A binder for this site on a HAD family hydrolase from Actinomycetota had to match a chemically mixed surface, much of it loop, where exposed backbone groups lay among charged and aromatic side chains. Variants of an antibody Fv were compared against it. All structures and outcomes were computed predictions, with no measured affinities behind them.

Target: MRERWFGATGRRVPEIAVEGELDVEGALVLDDVSDATGLHVAHQHGTPVVVRASSPDDVKAALARPEVSTVLVPPERRDLLDLDLRELTYGTDRAAG

Starting Fv: VH: EVQLVQSGAEVKKPGASVKVSCKASGYTFTIVMIHWVRQAPGQGLEWIGGILPKDGETFYRRKFQGRVTMTADTSTSTVYMELSSLRSEDTAVYYCARNEGQFGGLAYWGQGTLVTVSS VL: DVQVTQSPSSLSASVGDRVTITCRSSESVDDEDGYKGLSWYLHKPGKAPQLLIYEASYRNSGVPDRFSGSGSGTDFTLTISSLQPEDFATYYCQQVKDNIRTFGQGTKVEIK

Predicted complex (target, then binder):
Amino acid sequence: MRERWFGATGRRVPEIAVEGELDVEGALVLDDVSDATGLHVAHQHGTPVVVRASSPDDVKAALARPEVSTVLVPPERRDLLDLDLRELTYGTDRAAG
Amino acid sequence: EVQLVQSGAEVKKPGASVKVSCKASGYTFTIVMIHWVRQAPGQGLEWIGGILPKDGETFYRRKFQGRVTMTADTSTSTVYMELSSLRSEDTAVYYCARNEGQFGGLAYWGQGTLVTVSS
Amino acid sequence: DVQVTQSPSSLSASVGDRVTITCRSSESVDDEDGYKGLSWYLHKPGKAPQLLIYEASYRNSGVPDRFSGSGSGTDFTLTISSLQPEDFATYYCQQVKDNIRTFGQGTKVEIK
């Protein structure tokens, strides 16, 4: 599985993890990615961003954000660990802000 | 706003040690790496190492392994770099720096600390 | 350790010139997770380095659009499309691999 930087910690985490199986201490944990300003501030502060999701579309929407380090899926949706993310980019807007 | 403020200039003799401080503010200190970079007169930039304050994990350039120690004091939001067995070649401006965000570019820098090693 | 070499070591140019600086790494910058840990800096005597470009091609906040970065693998380029008087400085590339950072030796850009 592809990994992402866990904020500015110098550590990487899997793009998708099962809730409870990954240590996300210090992260901003969100239920969606609707607050673009909050994501930008977290990025500038180096704070890891973690998003909960329970569907393929929600996982992909979260990982389309370059600020997002990982997505947490519920234990009953462990099948989401097998999503094909090879075509998903970190978003073309990372440099813009 | 992110700010890094370093301790003042130092003059040392060969064989001594120097300890430079970098006080951070404007972000969550514990979960963001701080790096040290130096520039000797007439030379380029040289990365020395980095530390994650949360647990004190360090990464050092091999050249400095055994001579450098980086530490963090979370109660004062301050990192320290100590360089031992100083030589004249260690005369440089020493910078602390922090990433722009989660990627590898160092966007926030301290003002620099001149360390002079002379006999 | 990764070795990083810049070219040229120095150059002279006039205001308005297009300037190109190259950076070559002894190991691929592209990693298995899709990151390019390659950055460019501007450095003037008496000032801290200033981040220009990160991830090979993304401008840092506040950096003018005359600065651009490109490249993949081991070869990277910083381009200044129209050199301004404030752009004479020494430029550095920097690679990150496994949390270890390596600067190139620098390229001094002098205004004629």

Binder residues are marked HC (heavy chain) or LC (light chain), and unmarked residues belong to the target. Numbering runs sequentially along each chain.

## Candidate 1

HC Phe103Val with LC Gly37Glu made the modelled interaction stronger than that of the starting Fv, and both mutations were kept. In CDR-H3, the valine held on to His43 but gave up the phenylalanine's contact with Arg94. In CDR-L1, where glycine had made no steady contact, glutamate packed against Trp5 and hydrogen-bonded to it. The pose shifted, adding backbone hydrogen bonds from HC Gly26 to His45 and from HC Gly101 to His43. The smaller valine may have allowed a closer approach, although neither mutation was tested alone.

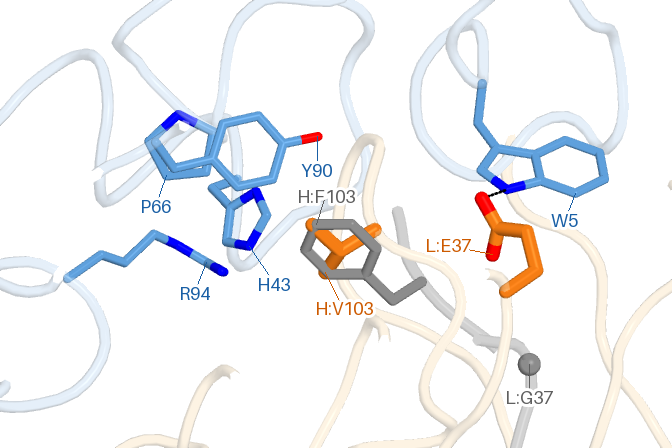
HC Phe103Val and LC Gly37Glu near Trp5, His43 and Arg94, with old side chains gray, new ones orange and target residues blue. The close-ups each come from a single predicted structure, whose polar contacts are dashed; the discussion ignores those that don't recur across predictions.

## Candidate 2

With HC Glu100Tyr and LC Tyr58Thr, the modelled interaction became far weaker than in the best design so far, and the pair was discarded. The CDR-H3 glutamate had hydrogen-bonded to His43, whereas tyrosine lay against Gln44 in a shifted pose. In CDR-L2, threonine lost the packing against Tyr90. Either a rigid ring beside His43 or the missing aromatic contact could have been responsible.

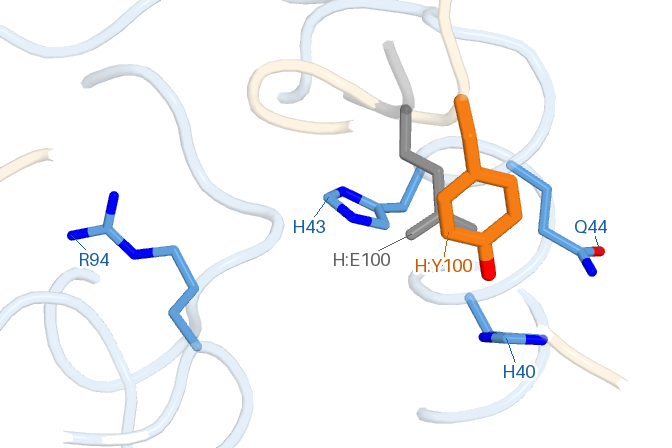
HC Glu100Tyr with His40, His43, Gln44 and Arg94.

## Candidate 3

HC Tyr108Val and LC Tyr54Trp strengthened the modelled interaction and were carried forward. The LC framework tyrosine had lacked a steady contact, but the larger indole reached Pro66, Tyr90 and Arg94. The CDR-H3 mutation removed only a glancing contact with Gln44. Added packing around the tryptophan was the likelier explanation, though the pairing left this unproven.

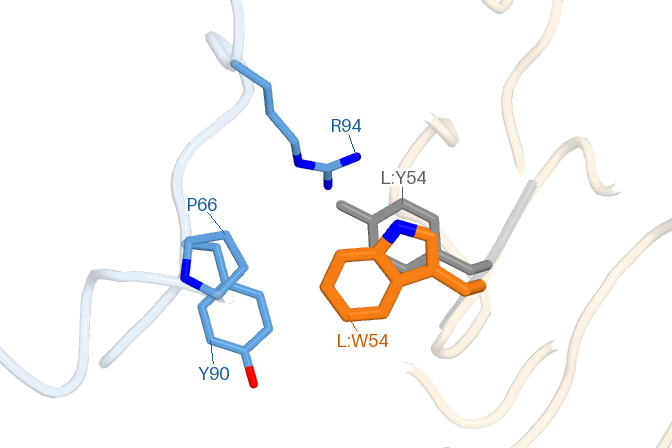
LC Tyr54Trp with Pro66, Tyr90 and Arg94.

## Candidate 4

Combining HC Val32Pro with the reversion LC Trp54Tyr gave a weaker modelled interaction, so neither was kept. Proline in CDR-H1 retained the valine's contact with Ala8 but lost Gly46. The restored tyrosine only grazed Pro66 and no longer reached Tyr90 or Arg94. This fitted a role for the indole, but proline might also have strained its loop.

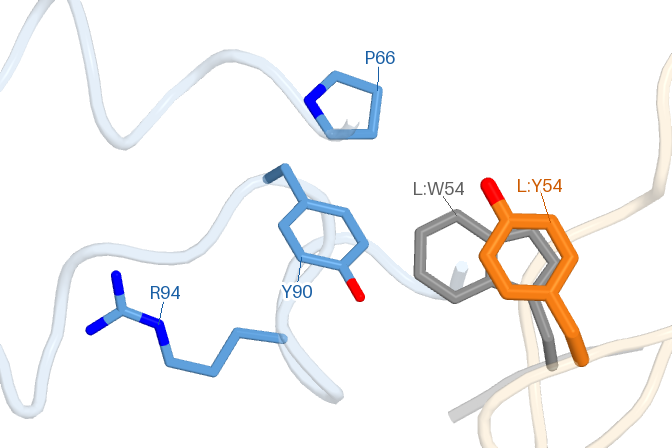
LC Trp54Tyr beside Pro66, Tyr90 and Arg94.

## Candidate 5

HC Ile31Ser and HC Val32Tyr left the modelled interaction far weaker and were rejected. In CDR-H1, the isoleucine had only skimmed the target, while the valine had fitted against Ala8 and Gly46. The mutant could not be placed reliably, so its contacts were unknown. One possibility was that tyrosine was too large for the valine's space.

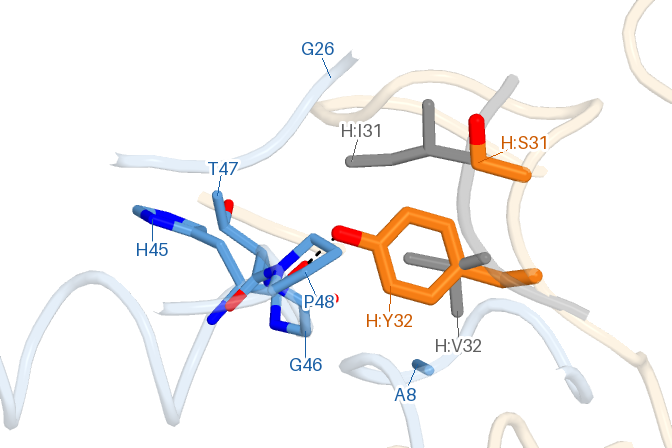
HC Ile31Ser and HC Val32Tyr with Ala8, Gly26, Gly46 and Thr47.

## Candidate 6

After HC Gly26Thr and LC Glu37Phe, the modelled interaction was about as strong as before, and the pair was not adopted. The CDR-H1 threonine preserved a hydrogen bond with His45 and added packing there. Phenylalanine gave up the glutamate's hydrogen bond to Trp5 and salt bridge to Arg12, but lay against both residues. Aromatic rings suit both indole and guanidinium neighbours, so one kind of contact may have replaced another.

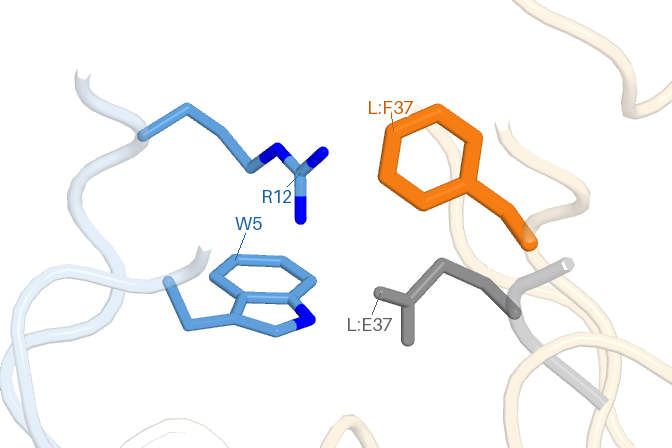
LC Glu37Phe with Trp5 and Arg12.

## Candidate 7

HC Gly101Leu with LC Gly34Tyr weakened the modelled interaction greatly, and both glycines stayed. The CDR-H3 glycine had formed backbone-to-backbone hydrogen bonds with Ala8 and His43. Leucine replaced these with packing against Gly7, His43 and Glu67, while the CDR-L1 tyrosine merely brushed Arg2. A side chain at HC 101 probably held the backbones too far apart to pair.

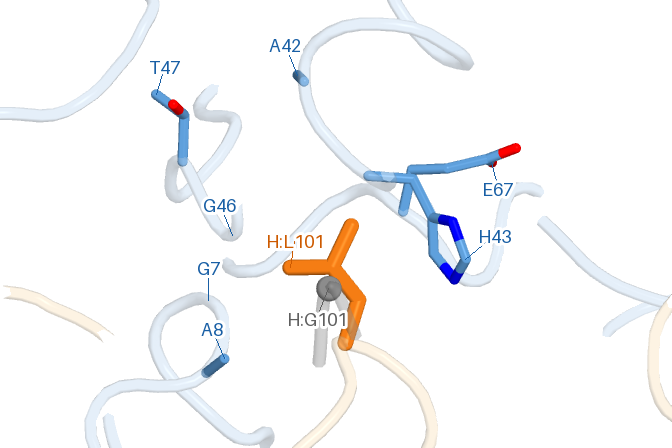
HC Gly101Leu with Gly7, Ala8, His43 and Glu67.

## Candidate 8

HC Asn99Met and HC Glu100Ser produced a stronger modelled interaction, and this candidate became the best design so far. Within CDR-H3, methionine kept the asparagine's contact with Ala8 and extended to Trp5, while serine stayed against His43 and let go of Gln44. A flexible, nonpolar chain suits an indole surface and may have outweighed the packing lost elsewhere, at Thr9 and Arg94. The two contributions were not separated.

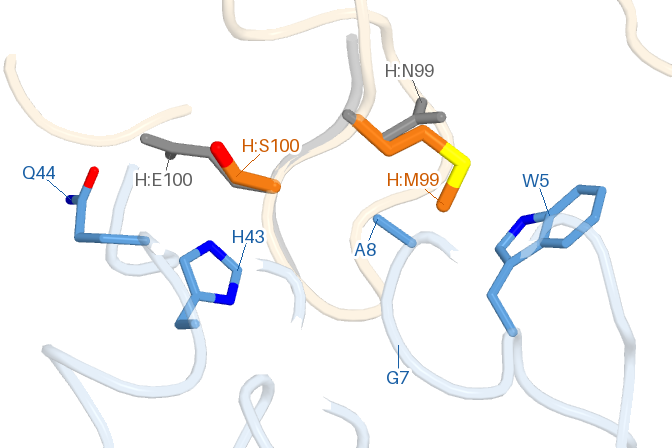
HC Asn99Met and HC Glu100Ser with Trp5, Ala8, His43 and Gln44.

## Candidate 9

HC Leu52Asn and LC Tyr35Glu made little difference to the modelled interaction and were not retained. Asparagine in CDR-H2 loosened the leucine's contact with Thr9. In CDR-L1, glutamate turned packing against Arg12 into a salt bridge and hydrogen-bonded to the Glu3 backbone. It also came near the negative charge of Glu3, which may have offset those gains.

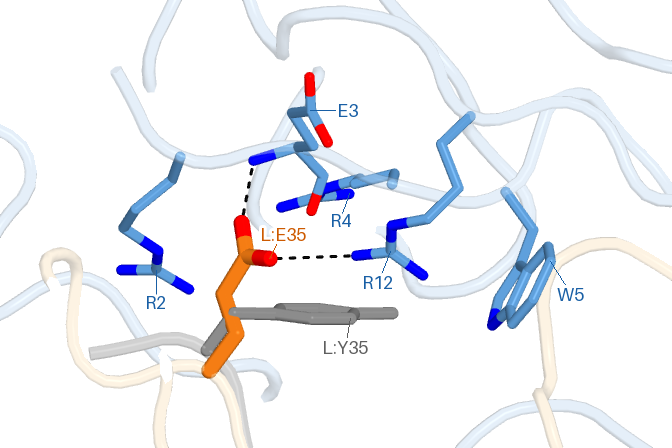
LC Tyr35Glu with Arg2, Glu3 and Arg12.

## Candidate 10

When HC Gly101Leu was paired with LC Tyr35Asp, the modelled interaction became far weaker, and both were dropped. No reliable pose emerged to show what became of the glycine's bonds to Ala8 and His43 or the tyrosine's contact with Arg12. A second large loss with a different partner mutation pointed to the leucine.

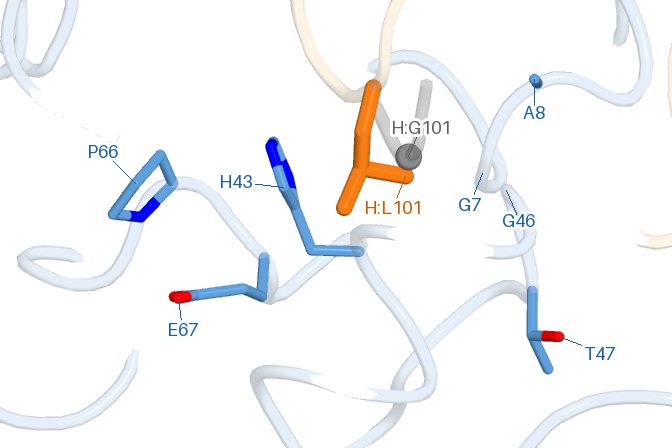
HC Gly101Leu amid Gly7, Ala8, His43 and Pro66.

## Candidate 11

With HC Ser100Met and LC Tyr35Pro, the modelled interaction held roughly level, leaving the best design so far in place. Methionine kept His43 and also reached Gln44 and Gly97, whereas proline lost the contact with Arg12. The effects may have cancelled, or both may have been small.

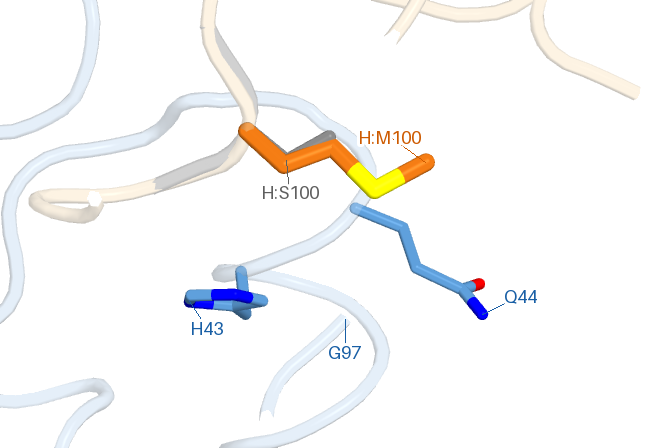
HC Ser100Met with His43, Gln44 and Gly97.

## Candidate 12

HC Leu52Thr and LC Tyr35Thr brought no clear change in the modelled interaction and were set aside. Each exchanged packing for a hydrogen bond to target backbone: HC Thr52 bonded to Thr9, and LC Thr35 left Arg12 for Glu3. Such bonds often gain little because they replace bonds to water.

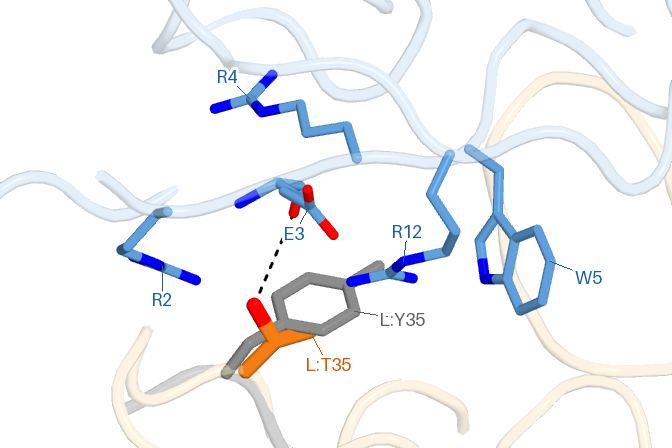
LC Tyr35Thr with Glu3, Trp5 and Arg12.

## Candidate 13

HC Arg98Tyr together with LC Asp33Tyr gave a much weaker modelled interaction and was rejected. Local contacts did not explain this. The CDR-H3 tyrosine still bonded to the Gln44 backbone and added packing against His45, and the CDR-L1 tyrosine kept the contacts with Met1 and Arg2. Elsewhere, however, HC Gly101 lost its hydrogen bond to Ala8 and LC Tyr58 lost its bond to Tyr90, suggesting an indirect disturbance.

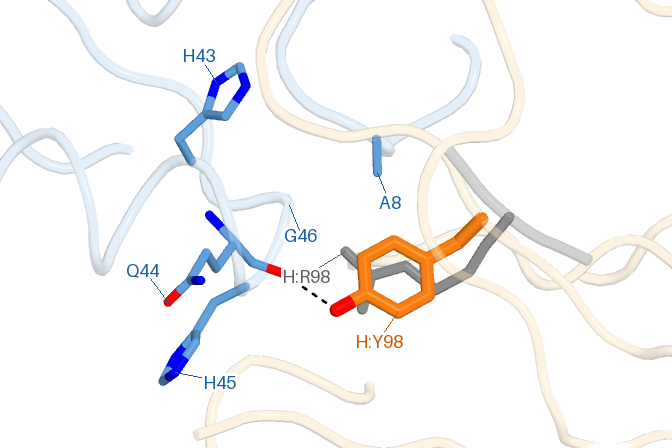
HC Arg98Tyr with Ala8, Gln44 and His45.

## Candidate 14

LC Tyr35Phe and LC Ser61Thr left the modelled interaction essentially unchanged, and neither was taken forward. Phenylalanine rested against Arg12 as tyrosine had, suggesting that the hydroxyl was dispensable. In CDR-L2, threonine replaced packing against Gly97 with hydrogen bonds to the backbone of Ala95 and Gly97, at a chain end that may have been too mobile to reward them.

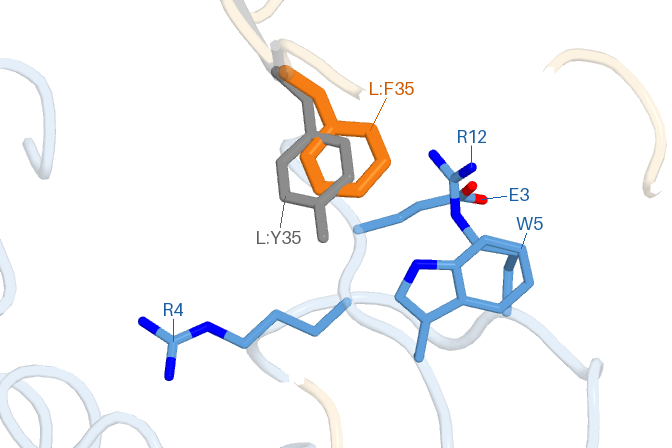
LC Tyr35Phe with Arg4, Trp5 and Arg12.

## Candidate 15

HC Gly104Leu and LC Tyr58His sharply weakened the modelled interaction and were discarded. The CDR-H3 leucine packed against Trp5, which glycine had only grazed, but LC Glu37 lost its hydrogen bond to that residue. The shorter histidine scarcely reached Tyr90, losing both the tyrosine's packing and its bond to the target backbone. As in candidate 2, a large loss accompanied replacement of LC Tyr58, implicating it without isolating it.

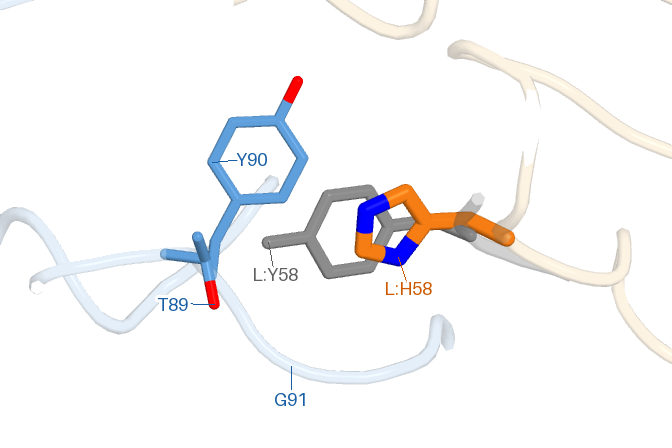
LC Tyr58His with Thr89, Tyr90 and Gly91.

## Candidate 16

For HC Gly104Glu with LC Asp33Lys, the modelled interaction stayed about the same, and the pair was not kept. The new glutamate hydrogen-bonded to Trp5 as LC Glu37 ceased to. Lysine traded the aspartate's contacts with Met1 and Arg2 for a backbone pairing with Glu3. HC 104 could therefore accept a side chain, making the loss of glycine alone an unlikely explanation for candidate 15.

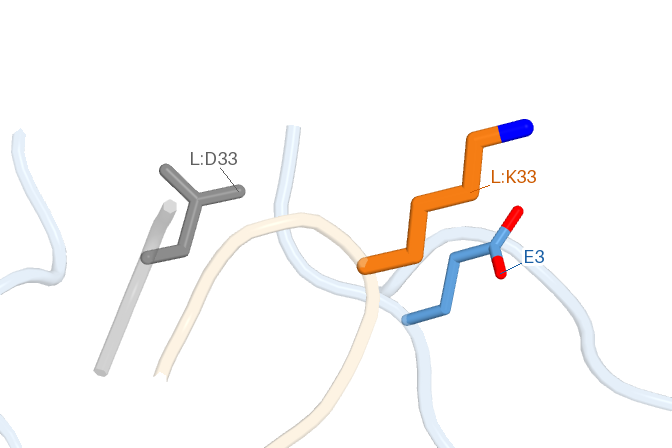
LC Asp33Lys near Glu3, with the old binder laid onto the new pose.

## Candidate 17

HC Tyr27Leu and LC Arg59Gln made the modelled interaction weaker and were dropped. Leucine in CDR-H1 preserved little of the ring's packing against His45, and neighbouring HC Gly26 lost its hydrogen bond there. The CDR-L2 glutamine removed only marginal contacts with Arg94 and Ala95. The altered fit around His45 seemed the likelier cause, despite a new bond from HC Thr28 to its backbone.

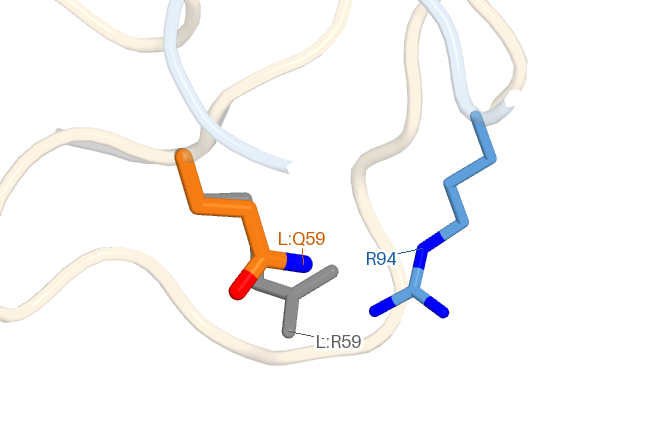
LC Arg59Gln with Arg94.

## Candidate 18

HC Leu52Lys and HC Ser100Met yielded a modelled interaction of similar strength and were not adopted. Lysine lay against Gly10 where leucine had met Thr9. Methionine kept the packing against His43, gained a backbone hydrogen bond to it and reached Gln44. As in candidate 11, the extra contacts came with no net benefit.

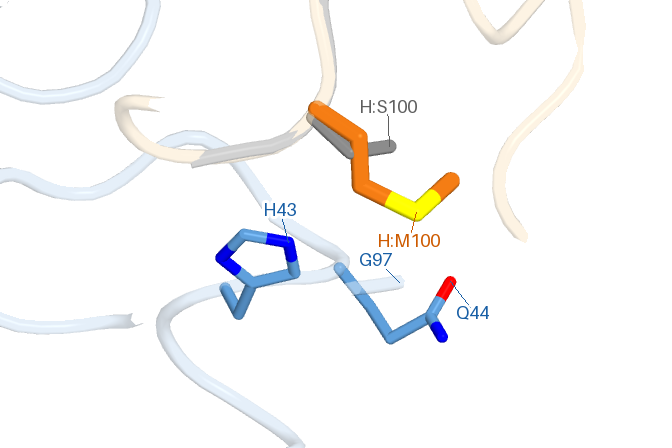
HC Ser100Met beside His43, Gln44 and Gly97.

## Final design

Candidate 8 was the best overall, with a modelled interaction far stronger than that of the starting Fv and a confidently predicted interface. It carried HC Asn99Met, HC Glu100Ser, HC Phe103Val, HC Tyr108Val, LC Gly37Glu and LC Tyr54Trp.

Final Fv: VH: EVQLVQSGAEVKKPGASVKVSCKASGYTFTIVMIHWVRQAPGQGLEWIGGILPKDGETFYRRKFQGRVTMTADTSTSTVYMELSSLRSEDTAVYYCARMSGQVGGLAVWGQGTLVTVSS VL: DVQVTQSPSSLSASVGDRVTITCRSSESVDDEDGYKELSWYLHKPGKAPQLLIWEASYRNSGVPDRFSGSGSGTDFTLTISSLQPEDFATYYCQQVKDNIRTFGQGTKVEIK

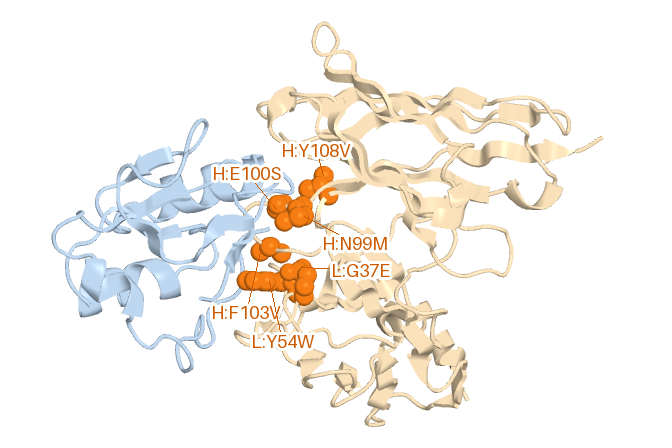
The final complex, with the target pale blue, the binder pale orange and side chains that differ from the start as orange spheres.

The predictions favored a CDR-H3 lying close against the target backbone, although paired mutations made every assignment to a single position an inference. Glycine at HC 101 paired with Ala8 and His43, HC Arg98 bonded to Gln44, and HC Gln102, never varied, bonded to Pro66 and Tyr90. Around them, the preferred combination was nonpolar methionine at HC 99 against Trp5, serine or flexible methionine at HC 100, and compact valine at HC 103.

Beyond that loop, the predictions favored large aromatics at LC 54 and LC 58 around Tyr90, tyrosine at HC 27 against His45, and valine at HC 32 beside Ala8. LC 37 was served by a side chain reaching Trp5 and Arg12, whether glutamate or phenylalanine. HC 52 and LC 35 accepted varied chemistry without gain. The mutations to avoid, judging by the weaker modelled interactions, were leucine at HC 101, smaller replacements for those three aromatics, proline or tyrosine at HC 32, and tyrosine at HC 98 or HC 100.